# Side-chain swaps in a nanobody directed at a bacterial antitoxin

The target was a ribbon-helix-helix domain protein, the antitoxin component of a bacterial toxin-antitoxin system.

Target sequence: MARIIIEPESASNLRNLVSLAVENQLKIMEFGIAKTRRKLLEMEQKIGMNSRDFYERFQKGELGDDLKFIRWAGECETLERLERDYAELQGMELCS

Starting nanobody (VHH) sequence: DVQLVESGGGLVQAGGSLRLSCAASGFTFSRYIMYWGRQAPGKGREWVSDISTDSRYTYYASSVKGRFTISRDNAKNTLYLQMNNLKPEDTALYYCVKFGLLFTPDGEEVWGQGTQVTVSS

Backbone model:
Amino acid sequence: MARIIIEPESASNLRNLVSLAVENQLKIMEFGIAKTRRKLLEMEQKIGMNSRDFYERFQKGELGDDLKFIRWAGECETLERLERDYAELQGMELCS
Amino acid sequence: DVQLVESGGGLVQAGGSLRLSCAASGFTFSRYIMYWGRQAPGKGREWVSDISTDSRYTYYASSVKGRFTISRDNAKNTLYLQMNNLKPEDTALYYCVKFGLLFTPDGEEVWGQGTQVTVSS
Repeated sequence: MARIIIEPESASNLRNLVSLAVENQLKIMEFGIAKTRRKLLEMEQKIGMNSRDFYERFQKGELGDDLKFIRWAGECETLERLERDYAELQGMELCS
Repeated sequence: DVQLVESGGGLVQAGGSLRLSCAASGFTFSRYIMYWGRQAPGKGREWVSDISTDSRYTYYASSVKGRFTISRDNAKNTLYLQMNNLKPEDTALYYCVKFGLLFTPDGEEVWGQGTQVTVSS
């Protein structure tokens, strides 16, 4: 569990600014996640495979190197990275 | 438990309107992006619209843009879809969906049971 500590205690304005900045960053990350998720749903509809199953098979080399699969895998990688960062930031504690 | 209960579907003539509702419980509704998805007979699931936690950002599939309006009431834990100028191709089972993390097994999105919309010509 990640913690951010703000010192000294008299820095209450800084605590409020950091809290607001974190909240705003989470909203930006949610926007990016949603945008990437929509792209993945379009690809899932076209191919008839959900992106989690696709990505597992692609990483195992089971699907070949068709350009559409490489593009799809790139979007999966982007989403996985965004989700990891989002979960870490969302789980952060702001302490003072 | 997360529960998503859709309502407001039905049979409607082309050109008509419907308003779908989704009652949400079992989670902090105001903290999550919400979606409407749909599935037409013989087709895969399609994203229809989504809305940010504070309603500042909305998105629509091109096939519904200008005709459908997504909204939410965080005080009532309710998601809405106003559907105007309905077409036969809008015929589908419509799902309320809670934002989830696709690559985090315990954070997966949750889909409701769906409400049927049938548009007759």

Residues are numbered sequentially along each chain, without an antibody numbering scheme. The site lay on the target's helices and mixed basic residues (Lys27, Arg37, Arg38, Arg52), acidic ones (Glu23, Glu30, Glu83) and more hydrophobic ones (Leu41, Tyr55, Cys76, Leu79).

All structures and binding effects were computed rather than measured. Each step made one or more swaps in the parent sequence, meaning the best binder up to that point.

## Step 1: Leu102 to Glu

Swapping Leu102 to Glu seemed to diminish predicted affinity sharply. In the parent sequence, this CDR3 leucine rested against target Arg37 and Leu79, with backbone hydrogen bonds to target Arg52 and Glu83. The variant could not be placed reliably, but a carboxylate probably suited neither the hydrophobic contact nor the nearby acid. Leu102 was kept.

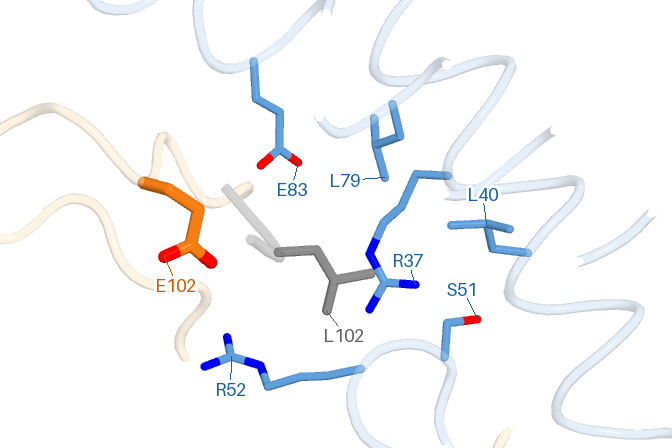
Leu102 to Glu, laid onto the parent's pose, with the old side chain gray, the new one orange, and target residues including Arg37, Leu79 and Glu83 blue. Dashes in these pictures mark polar contacts in a single prediction; a bond that most other predictions lack is treated as absent in the text.

## Step 2: Asp54 to Gly, Leu101 to Phe and Leu102 to Gln

Per the model, binding moved downward after these three swaps. Asp54 in CDR2 had formed a salt bridge with target Lys27, while the two CDR3 leucines had covered target Arg37, Leu79, Glu83 and Tyr86. No dependable structure emerged, and the loss could not be assigned to any one swap. All three were dropped.

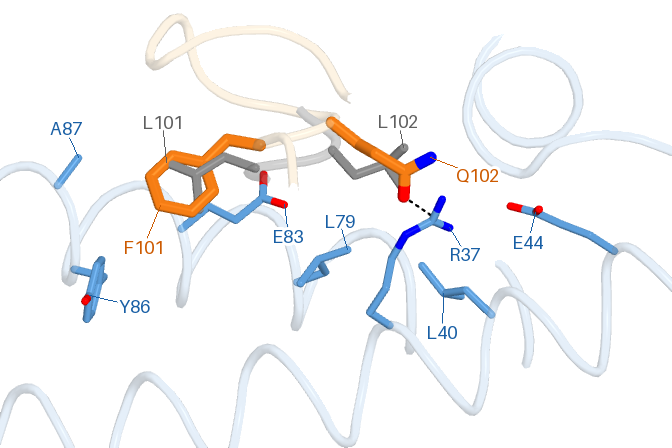
Leu101 to Phe and Leu102 to Gln beside target Arg37, Leu79, Glu83 and Tyr86.

## Step 3: Ile33 to Tyr

The Ile33 to Tyr variant and the parent sequence were predicted to bind about equally. This CDR1 isoleucine lay against target Glu30. Tyrosine preserved that contact and reached target Ala34, as did binder Trp47. The position apparently had room for a ring but gained nothing from it, so isoleucine stayed.

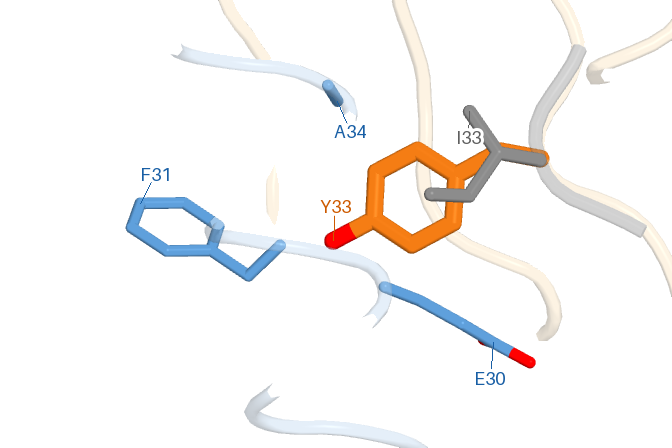
Binder Ile33 to Tyr beside target Glu30, Phe31 and Ala34.

## Step 4: Glu109 to Met

Changing Glu109 to Met appeared to lower computed affinity. The CDR3 glutamate had made a salt bridge with target Arg37. The variant's pose was uncertain, but uncharged methionine cannot form such a pair, which plausibly explained the loss. Glu109 was retained.

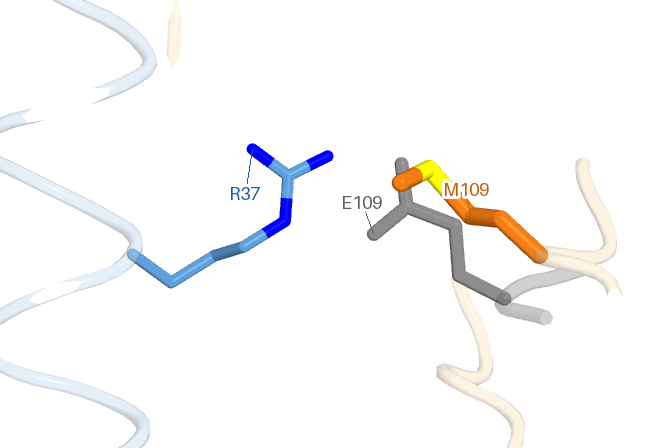
Glu109 to Met, laid onto the parent's pose, near target Arg37.

## Step 5: Phe103 to Arg

Modelled binding fell steeply after Phe103 to Arg. The CDR3 ring had nestled among target Tyr55, Cys76, Leu79 and Glu80, with a backbone hydrogen bond to target Glu83. No trustworthy pose was found for the variant. A flexible, charged side chain was presumably a poor fit for this largely hydrophobic patch, and Phe103 remained.

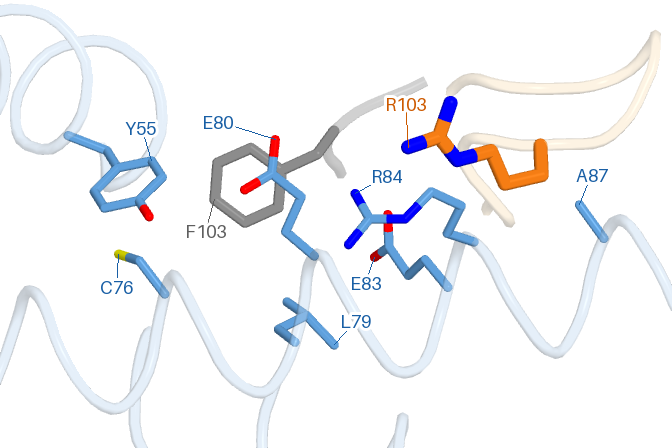
Phe103 to Arg, laid onto the parent's pose, among target Tyr55, Cys76, Leu79 and Glu80.

## Step 6: Leu101 to Asn

Set against the parent sequence, the Leu101 to Asn variant was expected to bind about the same. Leucine had touched target Glu83 and Tyr86, whereas asparagine kept only Glu83. Other CDR3 residues lost some packing, but new contacts included binder Tyr35 with target Arg37 and binder Thr53 with target Glu30. These shifts may have cancelled out. The swap was not adopted.

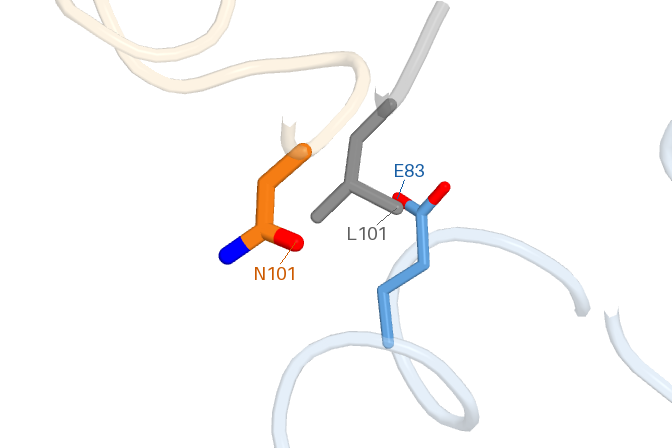
Leu101 to Asn near target Glu83, with the old binder laid onto the new pose.

## Step 7: Ile33 to Gln, Phe99 to Tyr and Glu109 to Gln

Together, these swaps seemed to reduce predicted affinity greatly. Binder Ile33 had contacted target Glu30, binder Phe99 had leaned on the target's own Ile33, and binder Glu109 had paired with target Arg37. Losing that charge pair may have contributed, as in step 4, but the variant had no reliable pose and the effects could not be separated. None was kept.

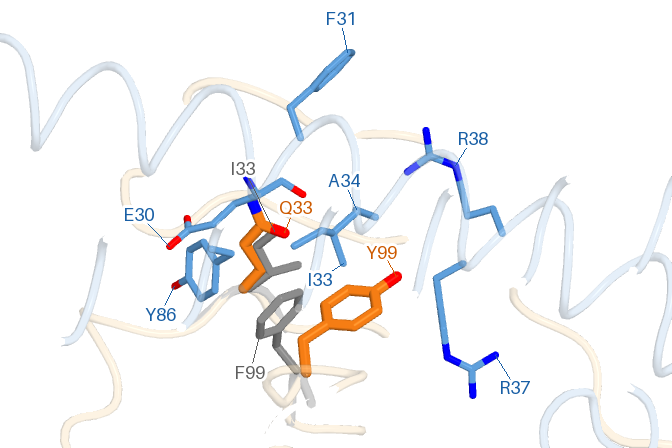
Binder Phe99 to Tyr and Ile33 to Gln, laid onto the parent's pose, near target Glu30, Ile33 and Arg37.

## Step 8: Phe99 to Ile

According to the model, binding moved upward after Phe99 to Ile. This CDR3 position exchanged its contact with target Ile33 for one with target Arg37. Binder Ile33 took over the vacated contact, and binder Arg45 and Thr53 gained backbone hydrogen bonds to target Gln45 and Glu30, respectively. The salt bridge from binder Glu108 to target Arg52 was lost.

A smaller, aliphatic side chain may have let the surfaces settle together more closely. This variant became the parent sequence.

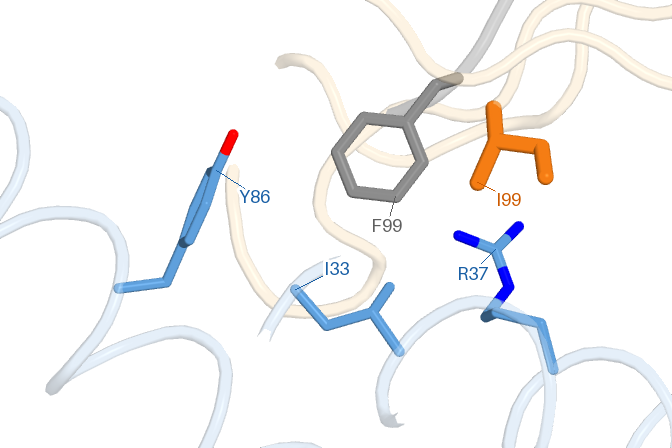
Phe99 to Ile beside target Ile33, Arg37 and Tyr86.

## Step 9: Ile99 to Tyr

The Ile99 to Tyr variant was predicted to bind far more weakly than its parent. Tyrosine still met target Arg37, and binder Tyr59 reached target Phe31. However, the two Ile33 residues parted, binder Arg45 lost its bond to target Gln45, and binder Trp47 left target Arg37. This partial reversal of step 8 suggested that an aromatic ring here hindered the wider fit. Ile99 stayed.

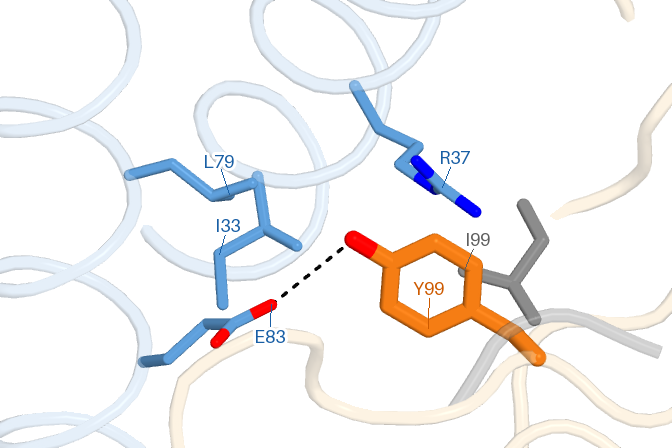
Ile99 to Tyr beside target Ile33, Arg37, Leu79 and Glu83.

## Step 10: Asp50 to Gln

Swapping Asp50 to Gln appeared to cut modelled affinity severely. The CDR2 aspartate had formed a salt bridge with target Arg38. The variant's placement was doubtful, but a neutral amide probably could not replace that attraction. Asp50 was kept.

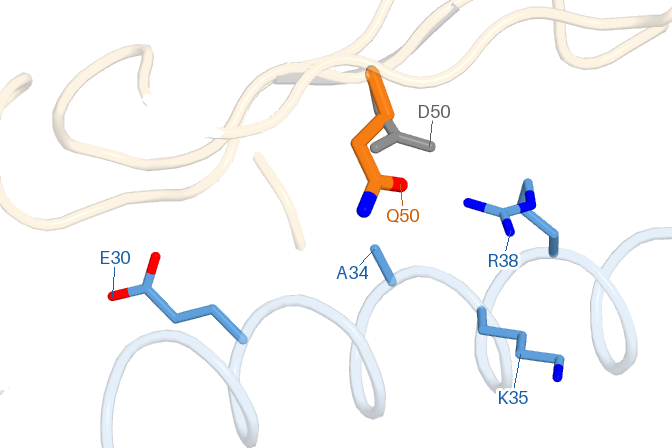
Asp50 to Gln, laid onto the parent's pose, near target Ala34, Lys35 and Arg38.

## Step 11: Glu109 to Gln

Computed binding dropped a long way after Glu109 to Gln, and no convincing pose remained. Glutamine has nearly the shape of glutamate but lacks its charge. Taken with the methionine result, this pointed to the salt bridge with target Arg37 as the feature that mattered. The glutamate stayed.

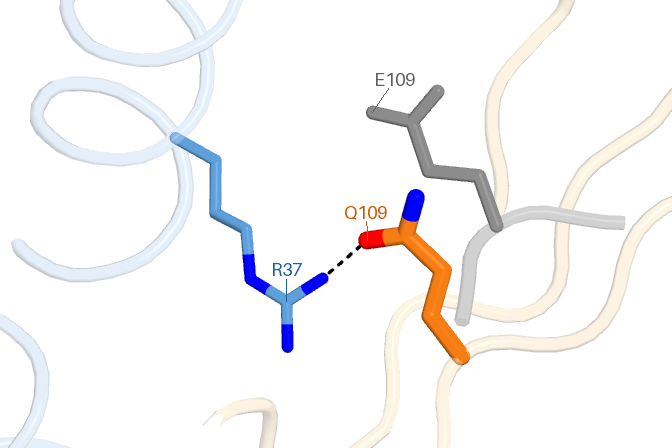
Glu109 to Gln beside target Arg37.

## Step 12: Gly100 to Tyr

Compared with the parent sequence, the Gly100 to Tyr variant was expected to bind more weakly. The CDR3 glycine had made a backbone hydrogen bond to target Arg37, whereas tyrosine only grazed target Glu83, Ala87 and Gln90. Binder Tyr35, Leu101 and Phe103 gained contacts, while binder Arg45, Trp47 and Asp54 lost some. The added bulk probably shifted the interface without finding a pocket, and glycine was retained.

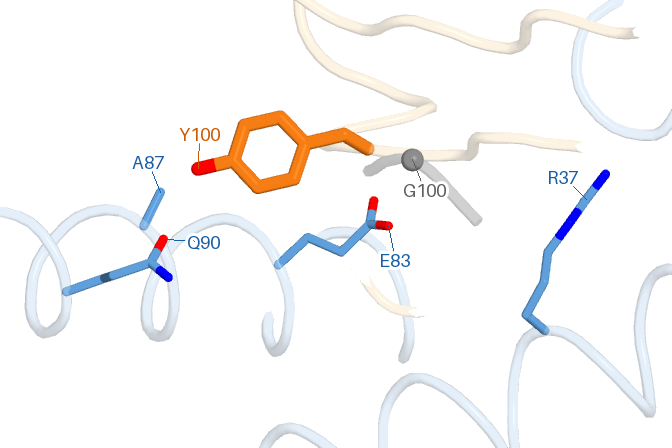
Gly100 to Tyr beside target Arg37, Glu83, Ala87 and Gln90.

## Step 13: Asp54 to Arg

Changing Asp54 to Arg seemed to enhance predicted affinity. The aspartate had paired with target Lys27 but also sat near the like charge of target Glu23. Arginine gave up Lys27 and formed a salt bridge with Glu23, while binder Arg31 came to rest on target Gln90. Turning a repulsion into an attraction likely outweighed the lost pair. Arg54 was carried forward.

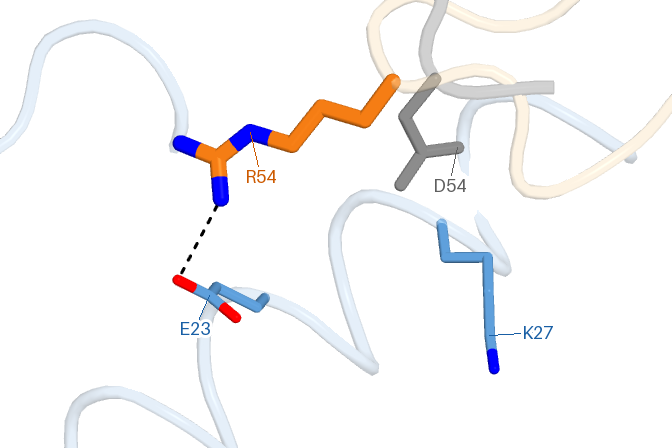
Asp54 to Arg beside target Glu23 and Lys27.

## Step 14: Asp50 to Trp

Per the model, binding moved sharply downward after Asp50 to Trp, and the complex could not be modelled with confidence. The large ring may have crowded the interface. Since glutamine had also fared badly, however, the simpler inference was that both lacked the charge needed opposite target Arg38. Asp50 remained.

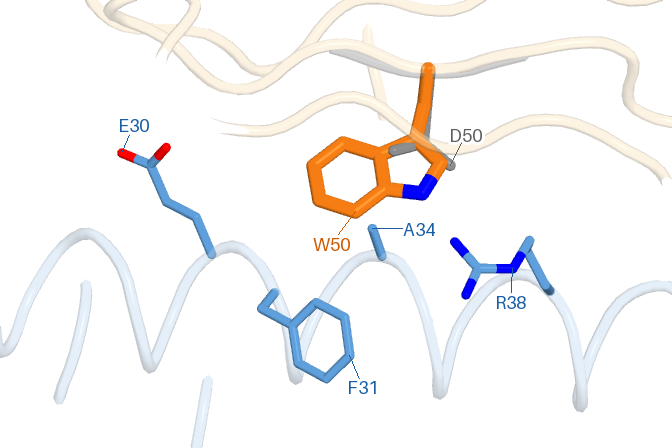
Asp50 to Trp, laid onto the parent's pose, near target Phe31, Ala34 and Arg38.

## Step 15: Tyr59 to Phe

The Tyr59 to Phe variant was predicted to bind much less tightly than the parent sequence. The CDR2 tyrosine had lain against target Arg38, and the swap removed only its hydroxyl. That contact did not explain so large a loss, and the variant gave no firm pose to inspect. Tyr59 was kept.

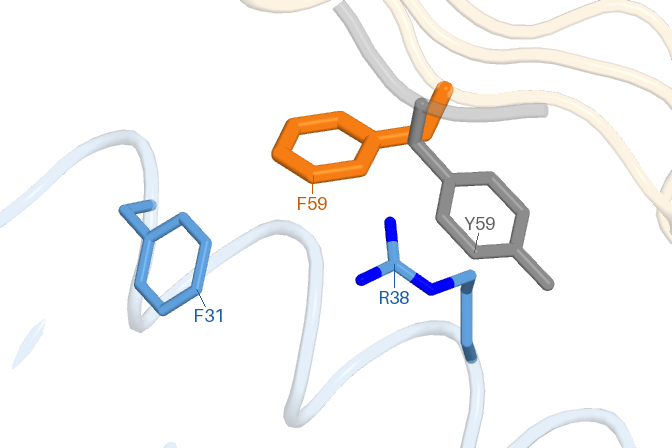
Tyr59 to Phe beside target Phe31 and Arg38.

## Step 16: Ile99 to Leu, Leu102 to Ile and Thr104 to Arg

These three CDR3 swaps appeared to raise computed affinity. Leu99 and Ile102 preserved their predecessors' contacts. Thr104 had merely brushed target Glu83, whereas Arg104 lay along target Glu83 and Arg84. Binder Arg31 gained a hydrogen bond to the backbone of target Gln90, and binder Leu101 and Phe103 added packing against target Ile33 and Glu83, respectively. Binder Glu109 lost its packing against target Arg37 but held the salt bridge.

Arginine's longer reach may have helped, although no variant isolated it. All three swaps were kept.

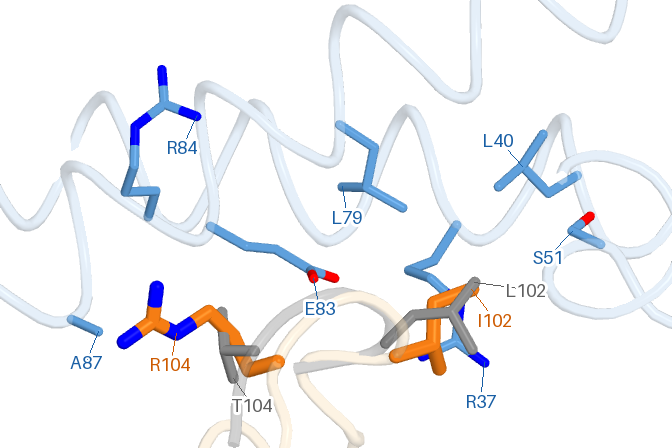
Leu102 to Ile and Thr104 to Arg beside target Arg37, Leu79, Glu83 and Arg84.

## The design with Arg54, Leu99, Ile102 and Arg104

The best design combined Asp54 to Arg, Phe99 to Leu, Leu102 to Ile and Thr104 to Arg. Its predicted binding was far better than that of the starting nanobody.

Final sequence: DVQLVESGGGLVQAGGSLRLSCAASGFTFSRYIMYWGRQAPGKGREWVSDISTRSRYTYYASSVKGRFTISRDNAKNTLYLQMNNLKPEDTALYYCVKLGLIFRPDGEEVWGQGTQVTVSS

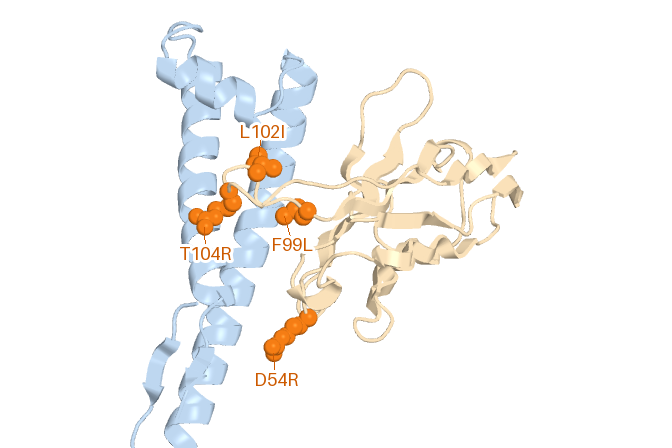
The final complex, with the target pale blue, the binder pale orange, and side chains that differ from the start as orange spheres.

## What the predictions favored

The predictions favored acidic binder residues opposite two target arginines, with Asp50 facing Arg38 and Glu109 facing Arg37. They also favored hydrophobic CDR3 anchors around target Leu79, namely phenylalanine at 103 and leucine or isoleucine at 102. Binder position 99 did best with an aliphatic side chain, and position 54 with an arginine that reached target Glu23. Arginine at 104 was supported only in combination.

Binder positions 33 and 101 were more forgiving, accepting tyrosine and asparagine, respectively. The changes to avoid, by these predictions, were removing the charge at 50 or 109, putting a charge at 102 or 103, placing an aromatic ring at 99 or in place of Gly100, and taking the hydroxyl from Tyr59.